# A nanobody on a c-type cytochrome, one mutation at a time

The surface this nanobody covers is part helix and part loop, with hydrophobic side chains, an exposed tryptophan and acidic residues among its features. It belongs to a c-type cytochrome from Leptothrix ochracea.

Target sequence: MSSIFSIRSATTRTLMVGVLGSVALLGSTASWSLDASAAEALARRNNCFKCHSSSGSGEAPPFKVLAAKYKGKAEAPDHLLKHLKTAPKVKAKDSEDEEEHLIIKAKDDADISNLVAWILAQ

Starting nanobody: QVQLVESGGGLVQAGGSLRLSCAASGSISSILSMGWYRQAPGKERELVAAILPVAGNAYYADSVKGRFTISRDNAKNTVYLQMNSLKPEDTAVYYCAAGSISSLKKYWGQGTQVTVSS

Predicted starting complex, target first:
């Protein structure tokens, strides 16, 4: 009568990082998250701060002023998106002339979505 | 291309609660905004609540402020509408909607009926 070979439960608490063989490609989820560094970099590459200077000295309001203006307004995201993609006529500070707003240059739509969300979160 | 699938509607007594869900699939990185609209018989479709999934900013119609809460679960690409203190006036078909950057227009779900009995 055998029977009770208590098989030693191998305590596999060896969290060993023999990671060399594991190509855990965990980063491929297409989910929503705000990337403030990427948003700021995109804004700089598009020269947004030349007009939207943080000091208020530029030809357009700082992003913080825009975010406060749009707070609680359900139309704000779609309005900003159109503003960035359709070159609407705008009036610079201290000018009576209208100019076309810059059309944003970005690699893909996710970058633009991230920027709009970042602006509205200022 | 974005697909939206709603669930969670039903019949509830006044003062009760329901939770609506909207799961997004397809080109979710092109979604700027998601939200809920409702349409009662003989009325125009109206905005109830909206959220920026990326930042979590939420927006509400005045008629639902303090009673409804929109939220997101980014791991599931799902947006929720928690509806508390329901009133007969909240009876409507509720539609999930998503604003798309690539098309500059909204995608719509099929709608889910919410009926609040007095």
């Amino acid at each position: 009568m055998s029977s009770i070979f208590s098989i030693r439960s191998a305590t596999t608490r060896t969290l060993m990082v023999g990671v060399l063989g594991s190509v855990a490609l965990l980063g491929s989820t297409a989910s929503w998250s705000l990337d403030a560094s990427a948003a700021e970099a995109l804004a700089r590459r598009n020269n947004c701060f030349k007009c939207h200077s943080s000091s208020g000295s530029g030809e357009a309001p700082p992003f913080k002023v825009l975010a406060a203006k749009y707070k609680g307004k359900a139309e704000a995201p779609d309005h900003l998106l159109k503003h960035l993609k359709t070159a609407p006529k705008v009036k610079a500070k201290d000018s009576e002339d209208e100019e076309e707003h810059l059309i944003i240059k970005a690699k893909d739509d996710a970058d633009i979505s991230n920027l709009v969300a970042w602006i509205l979160a200022q | 291309q974005v697909q939206l699938v709603e669930s969670g509607g039903g019949l509830v007594q006044a003062g009760g609660s329901l939770r609506l869900s909207c799961a997004a699939s397809g080109s979710i990185s092109s979604i700027l905004s998601m939200g809920w609209y409702r349409q009662a018989p003989g009325k125009e479709r109206e905005l109830v609540a909206a959220i920026l999934p990326v930042a979590g900013n939420a927006y509400y119609a005045d008629s639902v402020k303090g009673r409804f809460t929109i939220s997101r679960d980014n791991a599931k690409n799902t947006v929720y509408l928690q509806m508390n203190s329901l009133k007969p006036e909240d009876t409507a078909v509720y539609y999930c909607a998503a604003g798309s950057i690539s098309s500059l227009k909204k995608y719509w779900g099929q709608g889910t009926q919410v009926t609040v009995s007095s």

Residues are numbered sequentially along each chain, without an antibody numbering scheme. Nothing here has been tested at the bench: all structures and effects on binding are computed. Each trial makes one mutation in the working design, the best nanobody so far, and is compared with it.

## The CDR1 edge

Problem: The binder's I28 makes a backbone hydrogen bond to the target's W32. What does I to L at position 28 do?

Solution: Predicted binding is about the same, and I28 stays. Leucine only grazes W32, while the binder's S29 gains a backbone hydrogen bond with the target's A110. The loss and gain may offset each other.

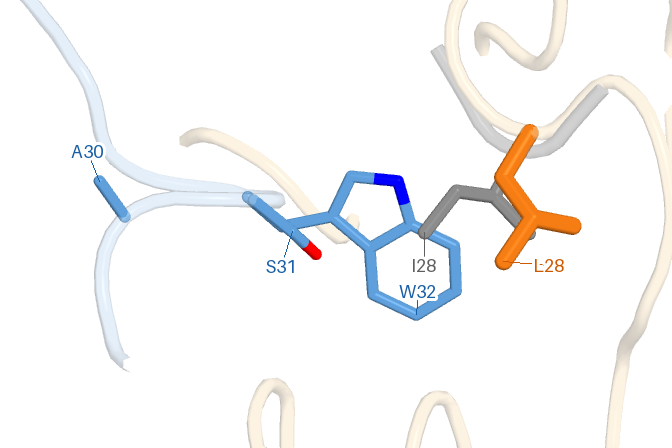
I to L at position 28 near the target's A30, S31 and W32, with the old side chain gray, the new one orange and target residues blue. Here and below, any dashes link polar atoms that lie close in one sampled model; a bond that most other predictions lack is treated as absent in the text.

Problem: Nearby, the binder's S30 hydrogen-bonds to the target's D109. How does S to L at position 30 fare?

Solution: It is predicted to weaken binding, so serine is kept. The variant has no reliably modelled position on the target. A likely cause is that leucine cannot replace the hydroxyl as a partner for the carboxylate.

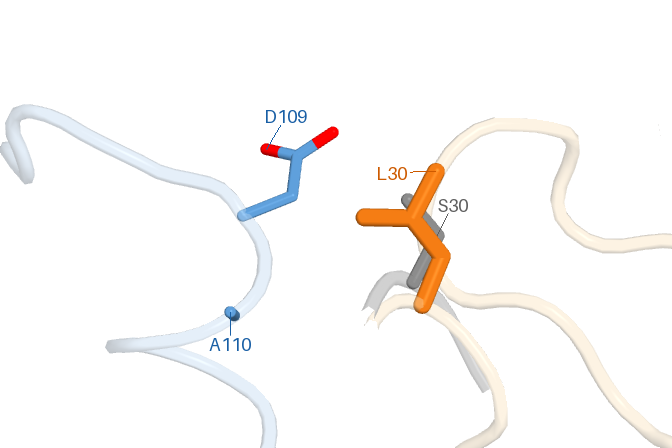
S to L at position 30, beside the target's D109 and A110.

## Across CDR2 and CDR3

Problem: G56, in the binder's CDR2, has no consistent contact with the target. What comes of G to N at position 56?

Solution: The mutation is predicted to strengthen binding and enters the working design. Asparagine makes no lasting contact either, and the binder loses both I31's hydrogen bond to the target's S113 and N77's packing on the target's W32. The contacts do not explain the gain, though a less flexible loop is one possibility.

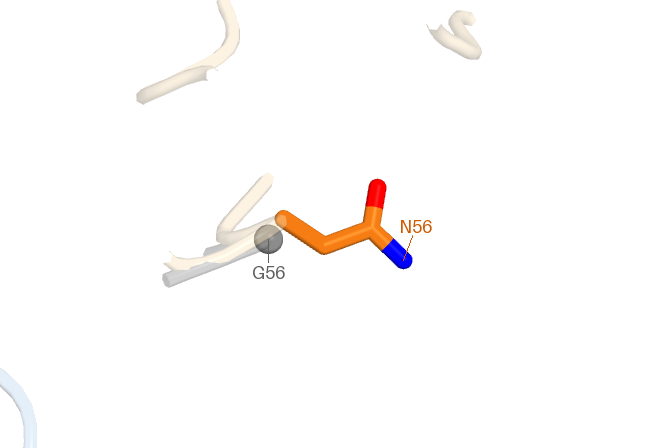
G to N at position 56, with no target residue near enough to draw.

Problem: In CDR3, the binder's G99 just brushes the target's D78. What follows from G to W at position 99?

Solution: Little changes in predicted binding, so glycine remains. Tryptophan lies against the target's D78, L81 and K82, but the binder's K106 loses its salt bridge to D78. The added packing may only pay for the lost charge pair.

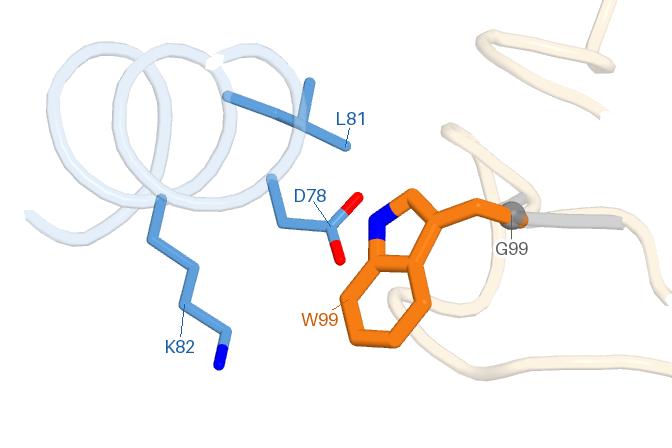
G to W at position 99, with the target's D78, L81 and K82.

Problem: The binder's Y59, in CDR2, rests on the target's G72, K73 and A74. What is the effect of Y to F at position 59?

Solution: Losing the hydroxyl is predicted to weaken binding, and tyrosine stays. Phenylalanine keeps those contacts and also reaches the target's P77, so lost packing is not the explanation. A polar tip may simply suit this stretch of loop better.

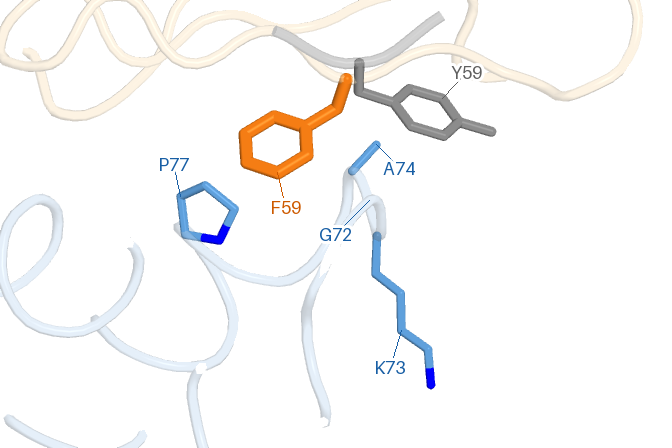
Y to F at position 59, against the target's G72, K73, A74 and P77.

## CDR3 and the target's helices

Problem: At this stage the binder's S102 lightly touches the target's K85 and D109. What happens with S to Y at position 102?

Solution: Tyrosine is predicted to weaken binding greatly and is discarded. No trustworthy arrangement of the complex emerges. There may be too little room here for an aromatic ring.

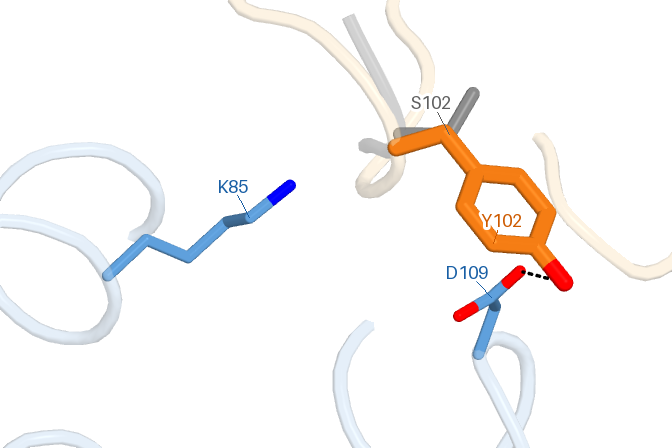
S to Y at position 102, near the target's K85 and D109.

Problem: The binder's I101 packs against the target's L81, D109, I112 and S113, and makes a backbone hydrogen bond to K85. How about I to V at position 101?

Solution: The two are about level in predicted binding, and isoleucine is retained. Valine preserves all these contacts, and the binder's I31 regains its hydrogen bond to S113. Either branched hydrophobic side chain seems to serve.

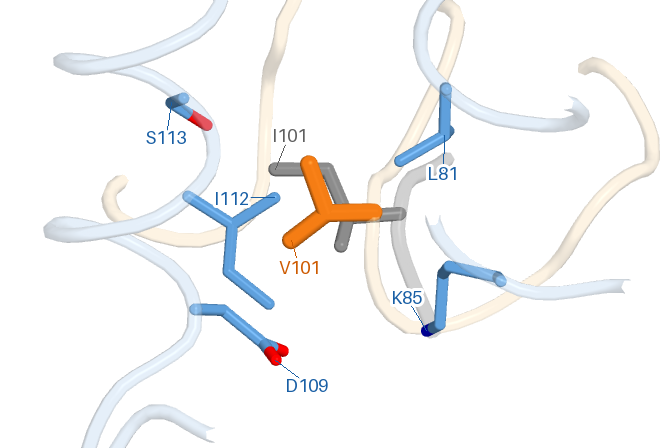
I to V at position 101, among the target's L81, K85, D109, I112 and S113.

Problem: The binder's K106 forms a salt bridge with the target's D78. What does K to R at position 106 bring?

Solution: Arginine is predicted to strengthen binding and joins N56 in the working design. The salt bridge persists. Arginine's flat guanidinium group can offer paired hydrogen bonds to a carboxylate, which may make it the better partner.

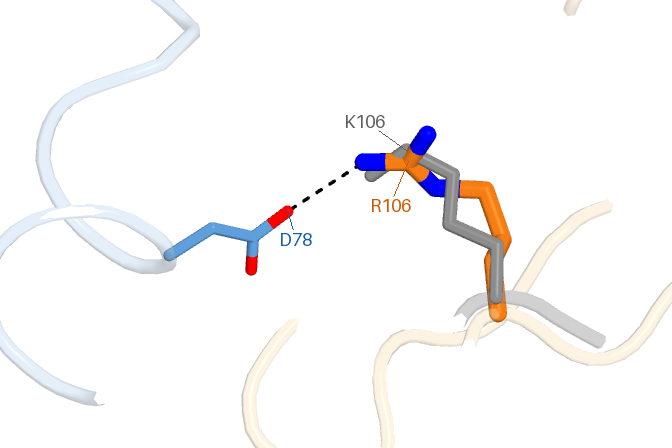
K to R at position 106, facing the target's D78.

## Around the target's P77 and D109

Problem: Back in CDR1, the binder's S33 makes only glancing contact with the target's D78. Where does S to T at position 33 lead?

Solution: This mutation is predicted to strengthen binding, and it is carried forward. Threonine packs against the target's P77, and the binder's framework residue N77 gains a hydrogen bond to the target's S31. The extra methyl group probably suits proline's nonpolar ring.

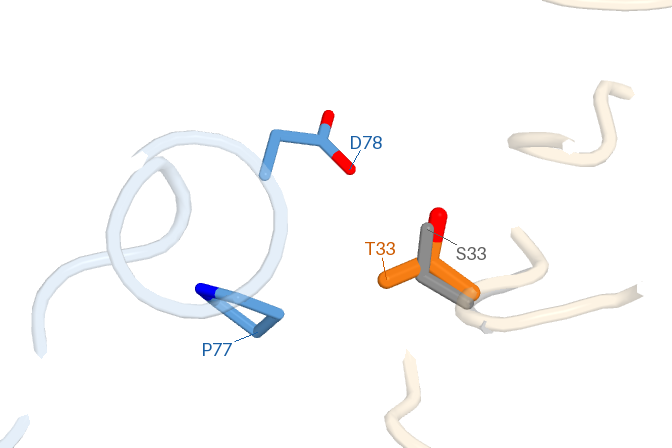
S to T at position 33, next to the target's P77 and D78.

Problem: In the working design, the binder's S102 now makes a backbone hydrogen bond to the target's D109. What results from S to T at position 102?

Solution: It is predicted to weaken binding sharply, and serine stays. The complex cannot be modelled with confidence. Threonine keeps a hydroxyl, so the trouble is probably its extra bulk close to the backbone.

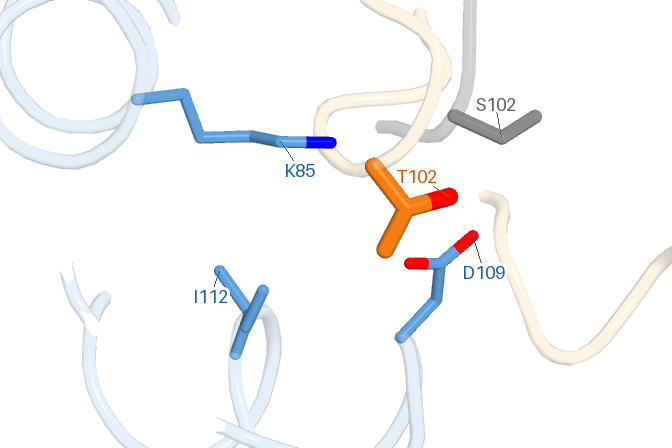
S to T at position 102, laid onto the earlier design's pose, with the target's K85, D109 and I112.

Problem: Starting again from the binder's S102 and its backbone bond to the target's D109, what does S to V at position 102 do?

Solution: Valine too is predicted to weaken binding by a wide margin and is dropped. Again the nanobody's placement is uncertain. Valine has roughly threonine's shape without the hydroxyl, which supports a limit on space.

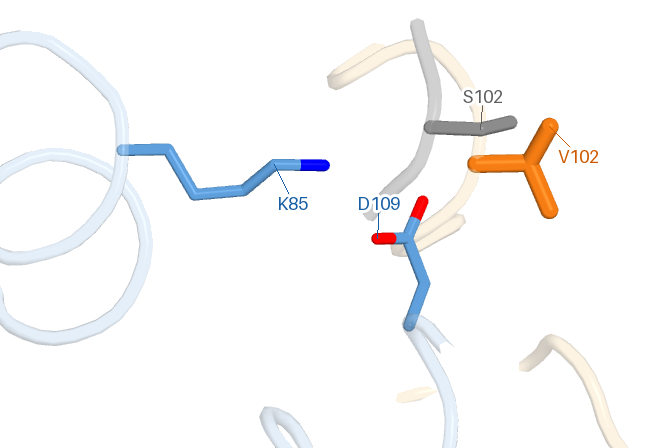
S to V at position 102, by the target's K85 and D109.

## CDR2 and CDR1 side chains

Problem: The binder's A55, in CDR2, scarcely touches the target's A117. How does A to N at position 55 compare?

Solution: Predicted binding hardly moves, and alanine remains. Asparagine packs on the target's L34 and the binder's I31 meets the target's W32, while the binder's N77 loses its bond to the target's S31. This looks like an even exchange.

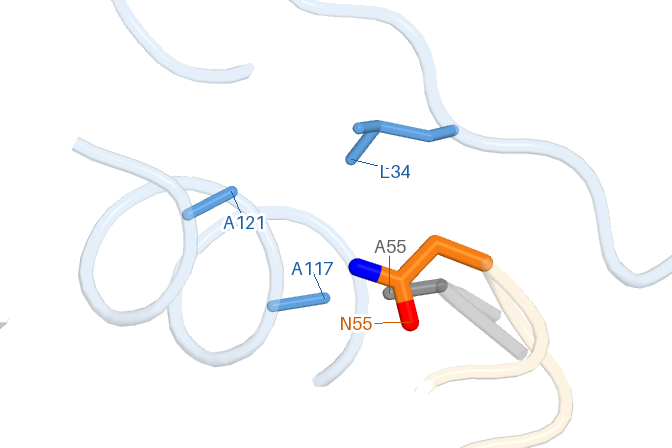
A to N at position 55, with the target's L34, A117 and A121.

Problem: The binder's L32 sits against the target's P77, L81, S113 and V116. What is the outcome of L to H at position 32?

Solution: Histidine is predicted to weaken binding severely, so leucine is kept. No dependable model of the complex results. A flat, polar ring is probably a poor match for this largely hydrophobic patch.

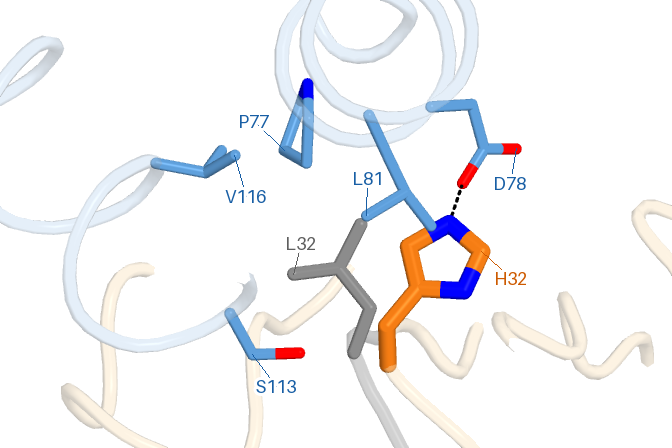
L to H at position 32, among the target's P77, D78, L81, S113 and V116.

Problem: The binder's S29 shares a backbone-to-backbone hydrogen bond with the target's A110. What changes with S to H at position 29?

Solution: The mutation is predicted to weaken binding and is left behind. The backbone bond survives, but the binder's I28, N74 and N77 lose their contacts with the target's W32, A30 and S31, respectively. The larger side chain may shift the nanobody against that target loop.

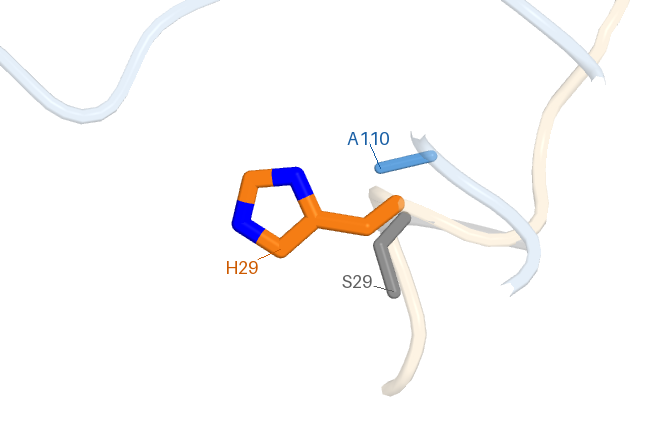
S to H at position 29, beside the target's A110.

## The D109 side and the neighboring patch

Problem: The binder's S102 still bonds through its backbone to the target's D109. What about S to D at position 102?

Solution: Aspartate is predicted to weaken binding markedly and is not adopted. It puts a negative charge close to D109, and repulsion probably adds to the cost of a larger side chain. Elsewhere, the binder's I31, A55 and N77 gain packing, while its N74 leaves the target's A30.

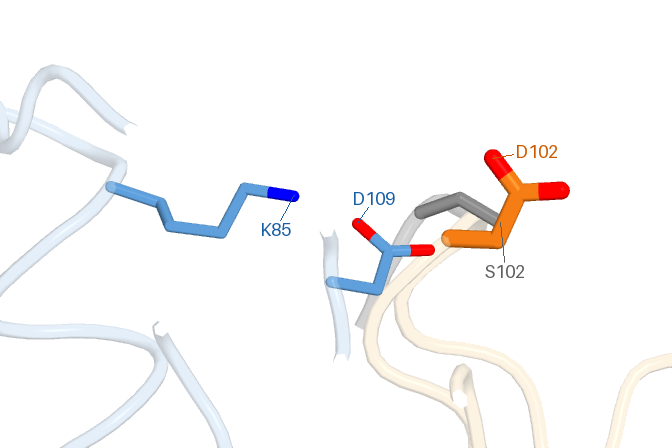
S to D at position 102, close to the target's K85 and D109.

Problem: The binder's S30 both packs against and hydrogen-bonds to the target's D109. How does S to A at position 30 turn out?

Solution: Removing the hydroxyl is predicted to weaken binding substantially, and serine stays. Alanine hardly reaches D109, although the binder's N77 gains packing on the target's W32. Since both a smaller and a larger nonpolar residue fare worse, the hydrogen bond is probably what matters.

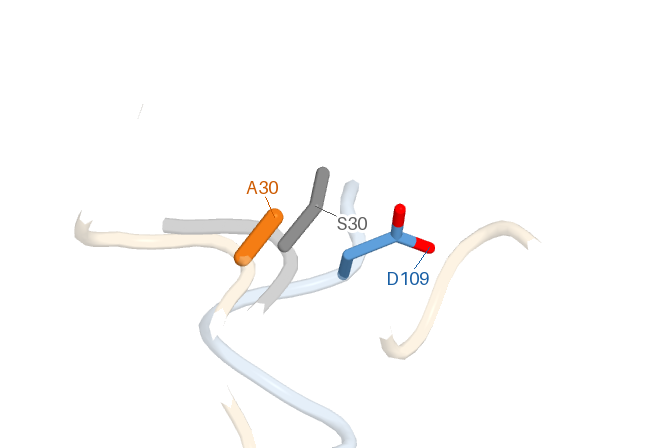
S to A at position 30, opposite the target's D109.

Problem: The binder's L32 remains packed on the target's P77, L81, S113 and V116. What does L to M at position 32 do?

Solution: Methionine is predicted to weaken binding heavily, so leucine stays. It touches the same residues, but the binder's S30 loses its bond to the target's D109. The binder's N74 and N77 also let go of the target's A30 and S31, while its I28 and N77 gain contacts with the target's W32. Together with histidine, this suggests that leucine's shape helps seat CDR1.

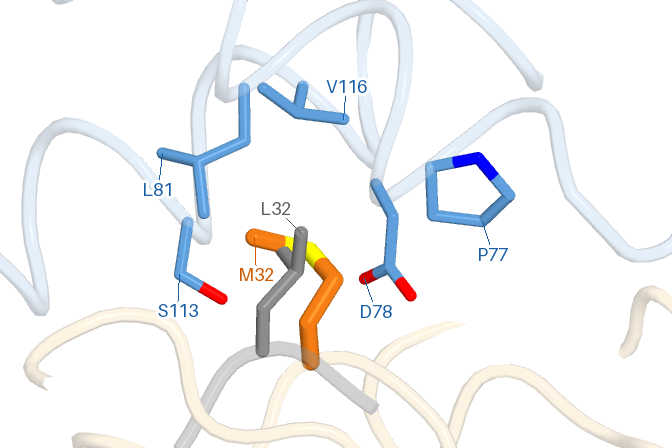
L to M at position 32, against the target's P77, D78, L81, S113 and V116.

## The whole interface

The best design carries G to N at position 56, K to R at position 106 and S to T at position 33. Its interface is modelled with confidence, and it is predicted to bind far more strongly than the starting nanobody.

Final nanobody: QVQLVESGGGLVQAGGSLRLSCAASGSISSILTMGWYRQAPGKERELVAAILPVANNAYYADSVKGRFTISRDNAKNTVYLQMNSLKPEDTAVYYCAAGSISSLKRYWGQGTQVTVSS

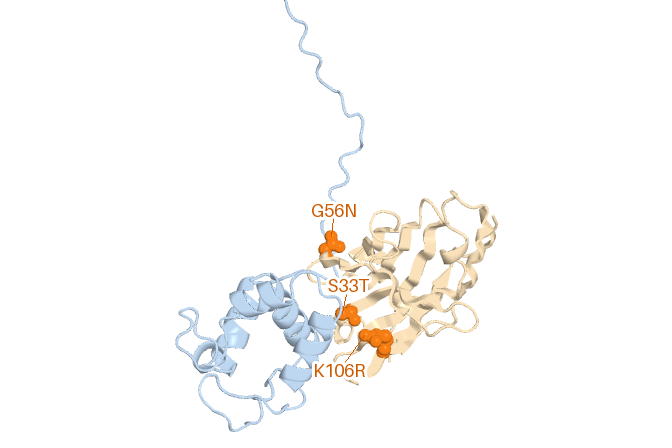
The final complex, with the target pale blue, the binder pale orange and the side chains that differ from the start as orange spheres.

Around the target's P77, L81, I112 and V116, the predictions favor branched side chains: leucine at binder position 32, threonine at 33, and isoleucine or valine at 101. Histidine and methionine are both best avoided at 32.

At the target's D109, they favor serines at binder positions 30 and 102, the first apparently for its hydroxyl and the second for its small size. Avoid nonpolar replacements at 30, and larger or acidic ones at 102. For the target's D78, arginine at binder position 106 is preferred to lysine.

Elsewhere on the binder, the predictions favor serine over histidine at 29, tyrosine over phenylalanine at 59, and asparagine over glycine at 56, while 28, 55 and 99 tolerate the mutations tried. The binder's M34, P53 and N74 pack on the target's W32, and its V54 bonds to the backbone of the target's L34, but these positions remain untested.